# Changing a nanobody against a FlgD Ig-like domain

Target, a FlgD Ig-like domain-containing protein from a Gemmatimonadota bacterium: MREDDPPKGFKLEQNYPNPFNPETRIPFTLDESLFEDGEPPAVSIRIFNILTQYVASPVALRVPGGDRLPVLQMEYPAPGRYEAYWDGRDRNGNLVASGIYLVQMTVGGKKDFIKMFVTK

Starting nanobody: QVQLVESGGGSVQAGGSLRLSCAASGNVDDIQVLGWFRQAPGKEREGVAALLRLIDLTYYADSVKGRFTVSLDNAKNTVYLQMNSLKPEDTALYYCAANDDLIGLGPIRPEQFQYWGQGTQVTVSA

Modelled complex:
Amino acid sequence: MREDDPPKGFKLEQNYPNPFNPETRIPFTLDESLFEDGEPPAVSIRIFNILTQYVASPVALRVPGGDRLPVLQMEYPAPGRYEAYWDGRDRNGNLVASGIYLVQMTVGGKKDFIKMFVTK
Amino acid sequence: QVQLVESGGGSVQAGGSLRLSCAASGNVDDIQVLGWFRQAPGKEREGVAALLRLIDLTYYADSVKGRFTVSLDNAKNTVYLQMNSLKPEDTALYYCAANDDLIGLGPIRPEQFQYWGQGTQVTVSA
């Protein structure tokens, strides 16, 4: 298999548990290449329903100055493996319906995606 | 960059069928949504059908449901629009479009799409 595209420098990993009720953790990795310019990368993670309507963003875990805030343009301090947390609620605080949800991670205009399954 | 090239347009009598193809090339692995739009003379470009690759979810405009089918051949990076039971009202220039972000699939709007083909004409005579 040939590598025709440049590496993104990050990877969104499968959430656990999956399926889940009502909460899950969403792991991701940030490679050293994202930090080469000395500027911390800004990370956004967004959760959509199957109609691709925005539902919520998970919150950051164990990030100095960003702990438990939504991962939206959040600057990360170092390469490594991180987790975000989602309590299964939309932006109005309501538990979402059972089904498939889509996760989009964005760093520097590049994106990665997973799907996850909410059960009740 | 992504390039999209449509083919398969033509003239057909009402009740007939055509299959449109859209070959994608370039950075195709980043594409998340593929869609078909059409524009009749004097009308605005409208969404016809779309496919979300991550979960193979499809969308169809009400005017084409049951008659048109969108599908994707990942090995060929080609999206198809099978058009059956064609009506004179389906006469239009048909465009393939693609986007690398997730977008809402009902209804789809032209401004949501980043990449466009040049279009292929479909003409349905009475």
């Amino acid at each position: 298999m040939r590598e025709d595209d440049p590496p993104k420098g990050f990877k969104l990993e499968q959430n656990y548990p999956n399926p889940f009720n009502p909460e899950t953790r969403i792991p991701f990795t940030l490679d050293e290449s994202l930090f080469e310019d000395g500027e911390p990368p800004a990370v956004s993670i967004r959760i959509f329903n199957i109609l691709t309507q925005y539902v919520a963003s998970p919150v950051a875990l164990r990030v100095p100055g960003g702990d438990r805030l939504p991962v939206l343009q959040m600057e990360y301090p170092a390469p490594g493996r991180y987790e975000a947390y989602w309590d299964g609620r939309d932006r109005n605080g309501n538990l979402v319906a059972s089904g498939i949800y889509l996760v989009q991670m964005t760093v520097g205009g590049k994106k990665d995606f997973i799907k996850m399954f909410v059960t009740k | 960059q992504v390039q999209l090239v449509e083919s398969g347009g033509g003239s057909v009598q009402a009740g007939g069928s055509l299959r449109l193809s859209c070959a994608a090339s370039g950075n195709v692995d980043d594409i998340q949504v593929l869609g078909w739009f059409r524009q009749a003379p004097g009308k605005e470009r409208e969404g016809v059908a779309a496919l979300l690759r991550l979960i193979d979810l499809t969308y169809y405009a009400d005017s084409v449901k049951g008659r048109f089918t969108v599908s994707l051949d990942n090995a060929k990076n080609t999206v198809y629009l099978q058009m059956n039971s064609l009506k004179p009202e389906d006469t239009a220039l048909y465009y393939c479009a693609a986007n690398d972000d997730l977008i809402g699939l009902g209804p789809i709007r032209p401004e949501q799409f980043q990449y466009w083909g040049q279009g292929t004409q479909v003409t349905v005579s009475a």

The site includes target strand residues Phe48, Leu102, Gln104, Lys111 and Phe113, and the target loop from Ile50 to Tyr54. All structures and binding outcomes here are computed, and none has been measured.

Numbering is sequential along each chain, not by an antibody scheme, and residues belong to the binder unless marked as the target's. Each variant is compared with its parent sequence, the best design so far.

## 1. Asp101Ser + Leu105Met

Q: What do Asp101Ser + Leu105Met do in CDR3?

A: The variant ranks about the same, so the parent sequence stays. Serine lies against target Lys111 as aspartate did, suggesting that this charge is dispensable. Methionine, like leucine, only grazes the target loop. Ile55 gains contact with target Lys115, while Gly104 loses its backbone hydrogen bond to target Thr52.

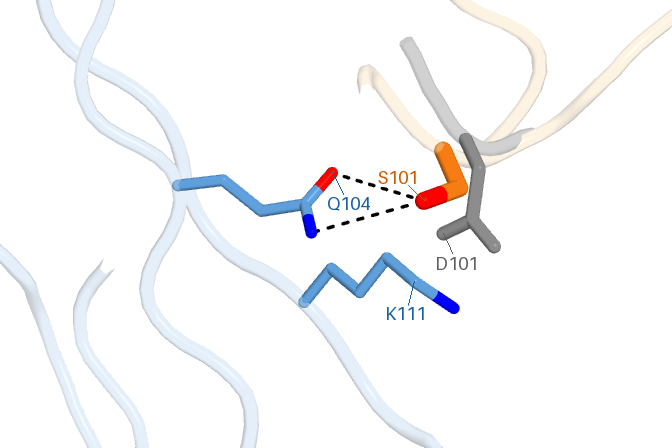
Asp101Ser, with the old side chain gray, the new one orange, and target Gln104 and Lys111 blue. Here and below, any dashes link polar atoms that lie close in one sampled model; the text follows the consensus of the predictions, so the two can differ.

## 2. Ile55Leu + Asp101Ala

Q: How do Ile55Leu + Asp101Ala, in CDR2 and CDR3, fare?

A: The pair ranks lower and is dropped. Ile55 rested on target Ile50 and Leu102, and Asp101 on target Lys111. The variant cannot be placed reliably, so no new contacts explain the decline.

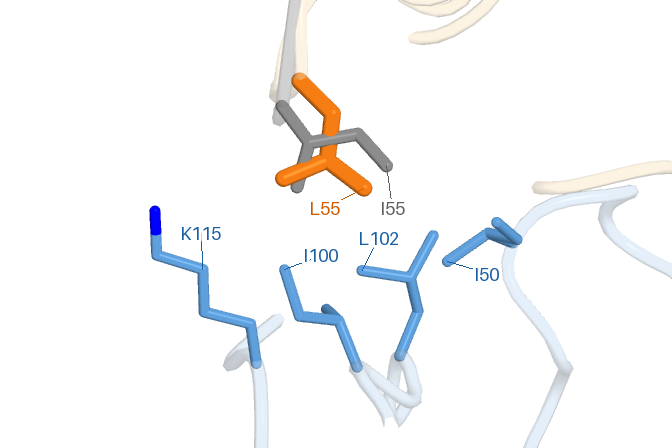
Ile55Leu with target Ile50, Ile100, Leu102 and Lys115.

## 3. Ile103Ala

Q: What follows when Ile103Ala shortens a CDR3 side chain?

A: It is predicted to strengthen binding and is carried forward. Isoleucine's backbone hydrogen-bonded to target Thr52, whereas alanine just brushes target Phe48 and Thr52. Ile55 gains contact with target Lys115, but it also did so in variant 1, leaving the benefit unexplained.

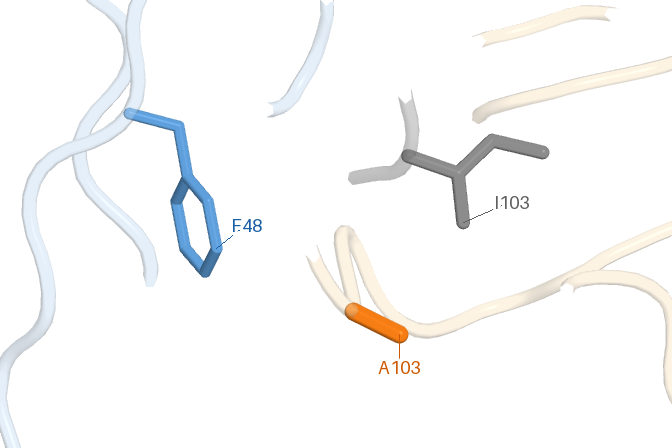
Ile103Ala with target Phe48, the old binder overlaid on the new pose.

## 4. Leu52Ala

Q: And a similar shortening in CDR2, Leu52Ala?

A: This is expected to be a much weaker binder, so Leu52 stays. Leucine sat against target Leu102, and with alanine no dependable pose emerges. Its size and shape probably support this hydrophobic contact or the conformation of CDR2.

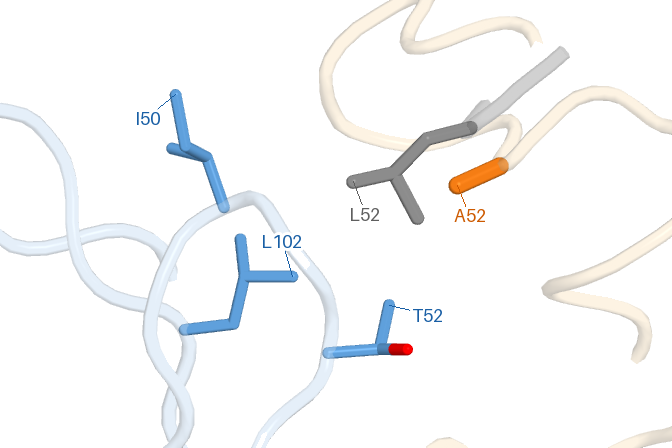
Leu52Ala with target Ile50, Thr52 and Leu102.

## 5. Leu52Arg + Asp100Arg

Q: What about arginines in CDR2 and CDR3, Leu52Arg + Asp100Arg?

A: The variant ranks far lower and is discarded. Its placement is uncertain, but either change could hurt: one puts charge where Leu52 met target Leu102, and the other reverses the charge that formed a salt bridge with target Lys111.

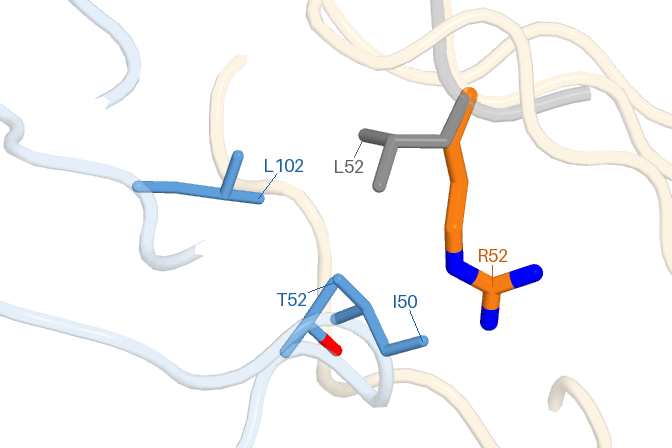
Leu52Arg overlaid on the earlier pose, with target Ile50, Thr52 and Leu102.

## 6. Asp29Ser + Ala103Val + Gly104Asp

Q: How do Asp29Ser + Ala103Val + Gly104Asp, spanning CDR1 and CDR3, compare?

A: They are predicted to weaken binding and are not kept. Serine removes a like charge near target Asp5, Val103's backbone hydrogen-bonds to target Thr52, and Asp104 trades glycine's backbone bond with that threonine for a bond to target Gln53. However, the binder shifts, separating Leu54, Ile55 and Asp100 from target Leu102, Ile50 and Lys111 respectively. Those losses may outweigh the gains.

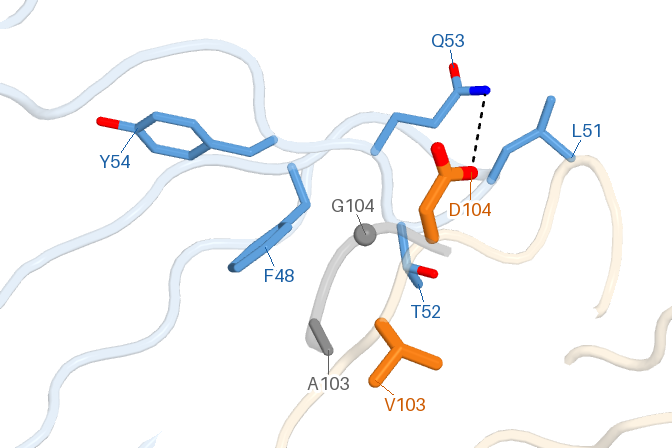
Gly104Asp + Ala103Val with target Phe48, Thr52 and Gln53.

## 7. Asp30Glu + Leu52Phe

Q: What comes of enlarging CDR1 and CDR2 residues with Asp30Glu + Leu52Phe?

A: The variant ranks lower, and the parent sequence stands. Glutamate keeps the charge but loses Asp30's salt bridge to target Lys8. Phenylalanine leans on target Thr52 instead of target Leu102, and Tyr59 loses its hydrogen bond to the target Ile50 backbone. The ring may fit poorly here.

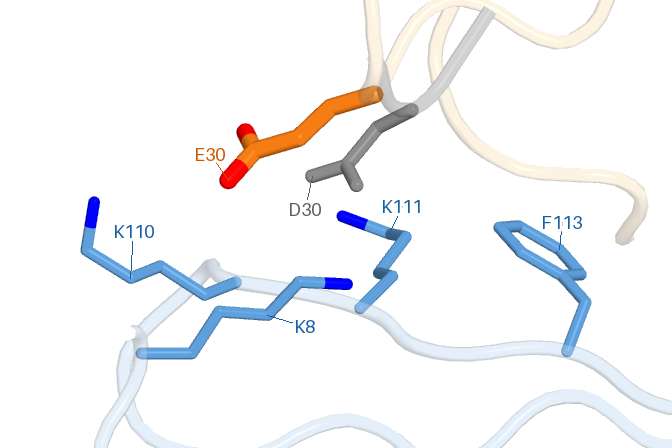
Asp30Glu with target Lys8, Lys110, Lys111 and Phe113.

## 8. Leu54Ala + Leu102Met

Q: How do Leu54Ala + Leu102Met, in CDR2 and CDR3, affect the design?

A: Predicted binding is much weaker, so both leucines remain. Each touched target Leu102 and Phe113, and binder Leu102 also met target Phe48 and hydrogen-bonded through its backbone to target Gln104. The variant has no trustworthy pose, plausibly because this hydrophobic cluster is disrupted.

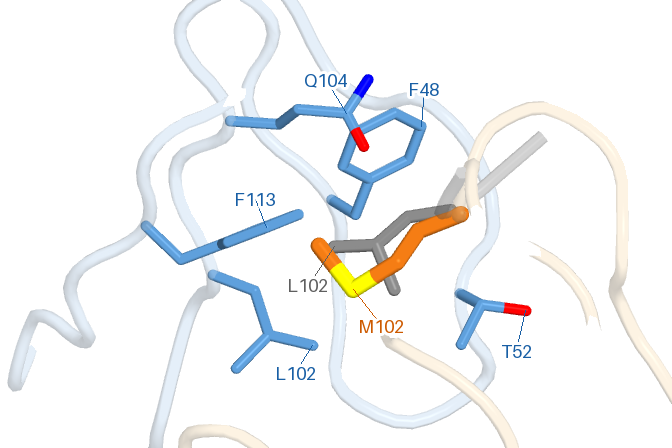
Binder Leu102Met with target Phe48, Leu102, Gln104 and Phe113.

## 9. Asp29Ser + Asp30Ile + Ala103Leu

Q: Where do Asp29Ser + Asp30Ile + Ala103Leu rank?

A: They are roughly level with the parent sequence, which stays. Ser29 replaces a like-charge approach to target Asp5 with a hydrogen bond, and Leu103 reaches beyond alanine to rest on target Arg46 and Phe48. Ile30 gives up the salt bridge to target Lys8, perhaps cancelling these gains.

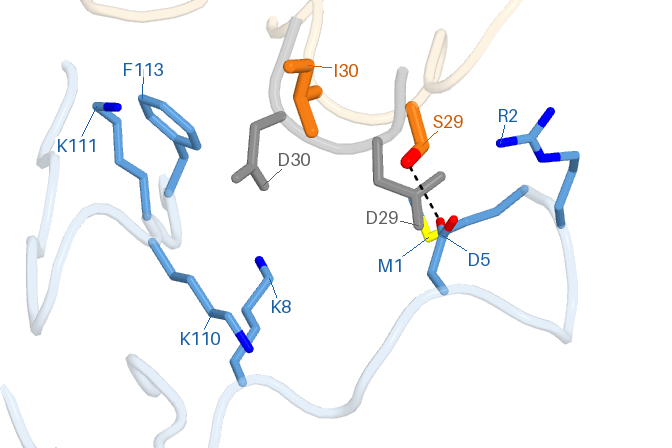
Asp29Ser + Asp30Ile with target Arg2, Asp5 and Lys8.

## 10. Val28Thr + Asp101Gly

Q: What is the effect of Val28Thr + Asp101Gly, in CDR1 and CDR3?

A: The variant is expected to be a stronger binder and becomes the parent sequence. Position 28 has no stable contact either way. Glycine gives up Asp101's hydrogen bond to target Gln104 and salt bridge to target Lys111, while binder Leu102 gains contact with target Thr52. Glycine's flexibility may let CDR3 settle, though neither change is tested alone.

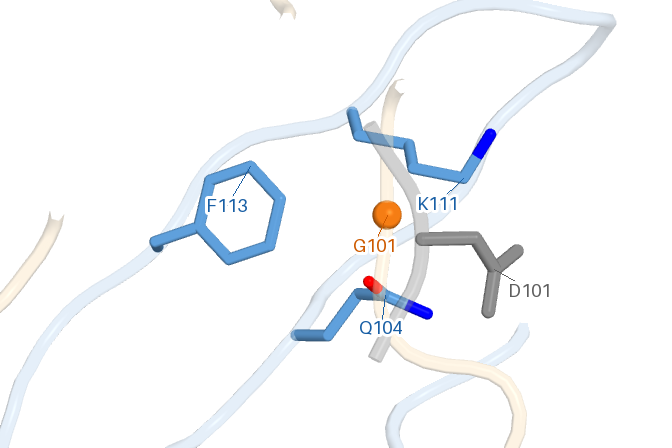
Asp101Gly with target Gln104, Lys111 and Phe113.

## 11. Asp29Ser + Gly101Ala + Gly104Asp

Q: How does the design respond to Asp29Ser + Gly101Ala + Gly104Asp?

A: It ranks lower, and the changes are dropped. Ser29 gains a hydrogen bond to target Asp5 and Ala101 firmer contact with target Lys111, while Asp104 loses glycine's backbone bond to target Thr52. Ala103 and Leu105 form new backbone bonds to that loop, so contacts alone do not explain the decline.

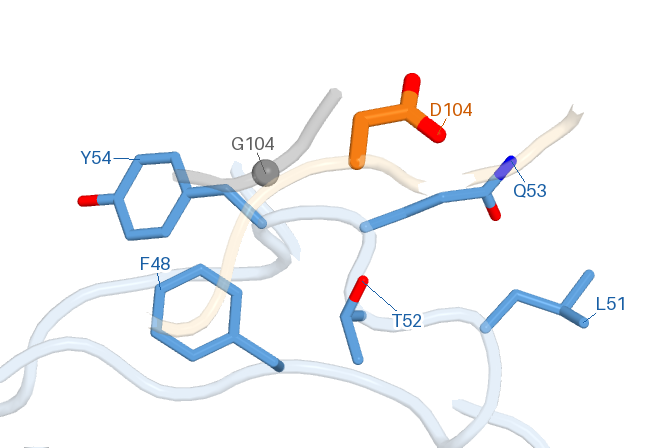
Gly104Asp with target Leu51, Thr52, Gln53 and Tyr54.

## 12. Leu52His + Ile55Ala + Leu105Glu

Q: What happens when Leu52His + Ile55Ala + Leu105Glu replace three hydrophobic residues?

A: They are predicted to weaken binding greatly and are set aside. Leu52 and Leu105 touched the target only lightly, but Ile55 lay against target Ile50, Leu102 and Lys115. Alanine probably cannot fill that space, although without a reliable pose the cause stays open.

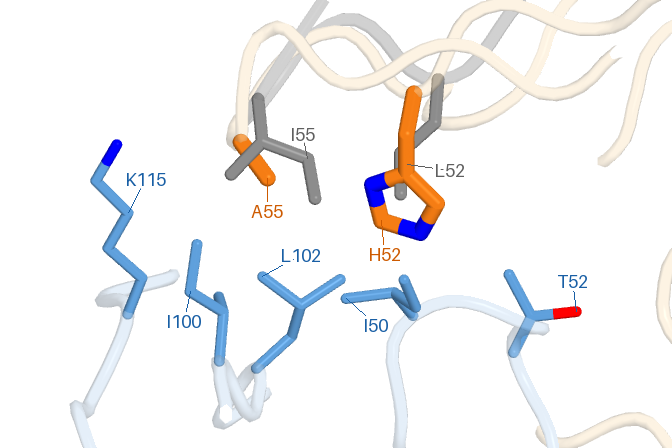
Ile55Ala + Leu52His with target Ile50, Thr52, Leu102 and Lys115.

## 13. Asp29Ser + Val33Ile + Ala103Val

Q: What do Asp29Ser + Val33Ile + Ala103Val do across CDR1 and CDR3?

A: The variant ranks far higher, and all three changes are carried forward. Ser29 now grazes target Arg2, position 33 still has no stable contact, and Val103 brushes target Phe48 as alanine did. Elsewhere, Gly104 gains a backbone-to-backbone hydrogen bond with target Tyr54, while Asp30 loses its salt bridge to target Lys8 and the two chains' Leu102 residues part. The benefit may be indirect, through loop positioning, and cannot be assigned to one change.

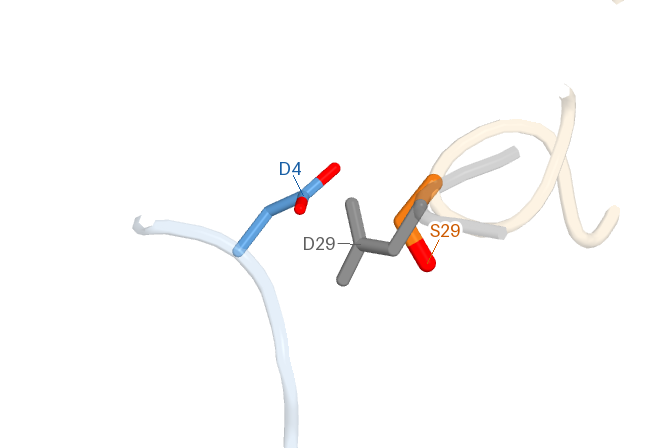
Asp29Ser with target Asp4.

## 14. Leu54Met + Ile55Leu

Q: How do the neighbouring CDR2 changes Leu54Met + Ile55Leu fare?

A: A much weaker binder is expected, so the parent sequence stays. Both positions keep their partners, with Met54 adding target Ile114 and Leu55 adding target Ile100. Yet the binder moves, and Gly104 loses its bond to target Tyr54. Shape appears to matter more than extra hydrophobic contact.

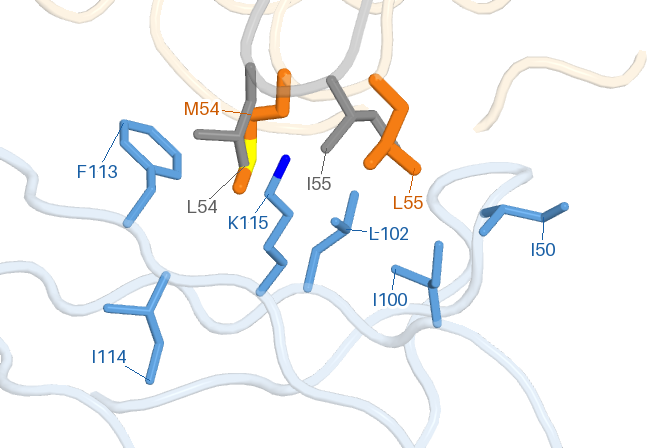
Ile55Leu + Leu54Met with target Ile50, Ile100, Leu102, Phe113 and Ile114.

## 15. Gln32Trp + Leu54Gly + Gly104Trp

Q: What about one change per CDR, Gln32Trp + Leu54Gly + Gly104Trp?

A: The combination ranks far lower and is discarded. Gln32 and Leu54 both met target Phe113, and Gly104 bonded to target Tyr54. No clear pose remains. Glycine removes a hydrophobic side chain, and the tryptophans may crowd the interface.

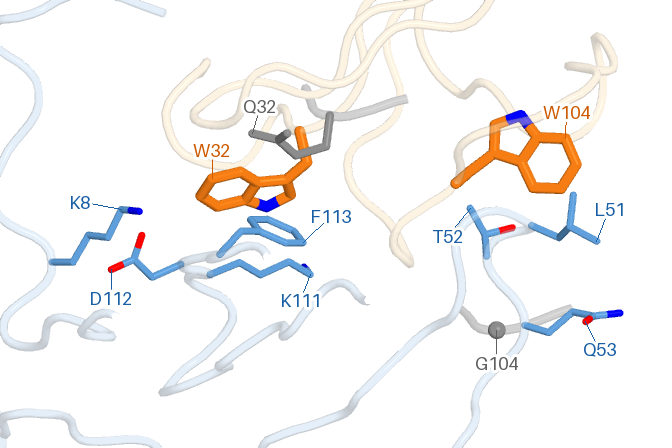
Gln32Trp + Gly104Trp with target Thr52, Gln53, Lys111 and Phe113.

## 16. Ile55Leu + Gly101Ala + Gly104Asp

Q: What results from Ile55Leu + Gly101Ala + Gly104Asp?

A: Binding is predicted to weaken sharply, and none is kept. Leu55 leaves target Ile50 for target Ile100 and Lys115, and Ala101 settles against target Lys111. Asp104 rests on target Gln53 without glycine's bond to target Tyr54. As in variant 14, losing this bond accompanies a shifted pose.

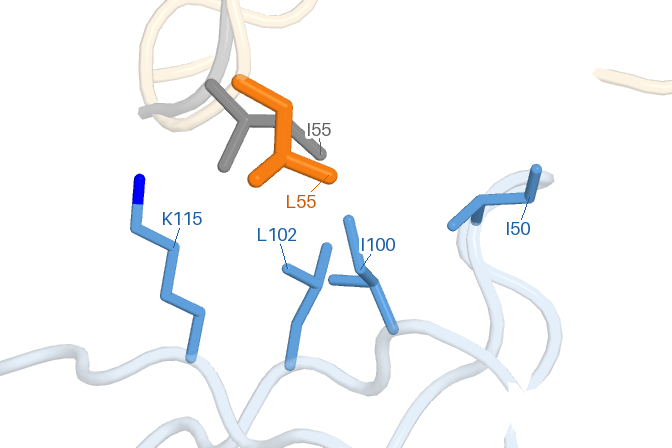
Ile55Leu with target Ile50, Ile100, Leu102 and Lys115.

## 17. Gly104Asp + Gly106Val

Q: How do Gly104Asp + Gly106Val, both in CDR3, compare?

A: They rank lower and are not adopted. Val106 presses on target Leu51, which glycine only skimmed, but the binder shifts and position 104 again loses its bond to target Tyr54. Gly104 may permit a backbone geometry that larger residues disfavor.

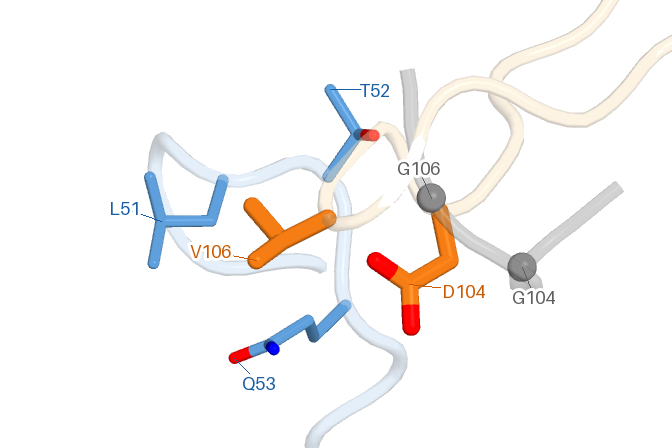
Gly104Asp + Gly106Val with target Leu51, Thr52 and Gln53, the old binder overlaid on the new pose.

## What this target wants from a binder

The best design overall is variant 13: QVQLVESGGGSVQAGGSLRLSCAASGNTSDIQILGWFRQAPGKEREGVAALLRLIDLTYYADSVKGRFTVSLDNAKNTVYLQMNSLKPEDTALYYCAANDGLVGLGPIRPEQFQYWGQGTQVTVSA

It carries Val28Thr + Asp29Ser + Val33Ile + Asp101Gly + Ile103Val, ranks far higher than the start, and has a confidently predicted interface.

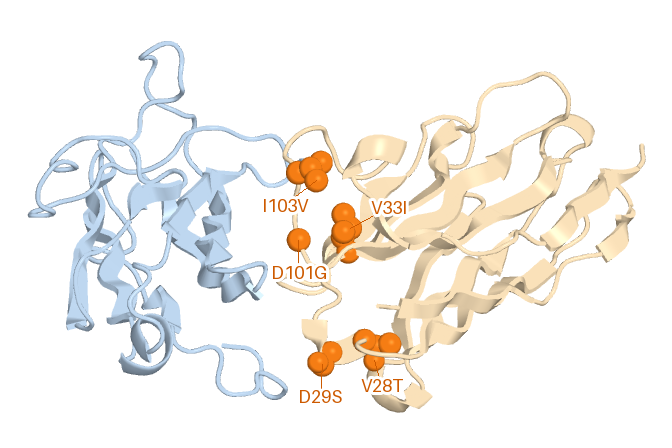
The final complex, with the target pale blue, the binder pale orange and side chains that differ from the start as orange spheres.

The predictions favor branched aliphatic side chains on the target's hydrophobic patch: Leu54 on target Leu102 and Phe113, Ile55 on target Ile50 and Leu102, Leu57 on target Ile50, and binder Leu102 on target Phe48 and Thr52. Gln32 also covers target Phe113. Polar links complete the interface: Tyr59 to the target Ile50 backbone, acidic Asp100 to target Lys111, and the binder Leu102 and Gly104 backbones to target Gln104 and Tyr54 respectively.

The predicted gains come from changes beside these anchors. Every variant replacing Leu52, Leu54, Ile55, Asp100, Leu102 or Gly104 ranks lower, although only Leu52Ala isolates one position. The predictions therefore favor keeping these residues and avoiding even conservative swaps that add contacts while displacing the binder.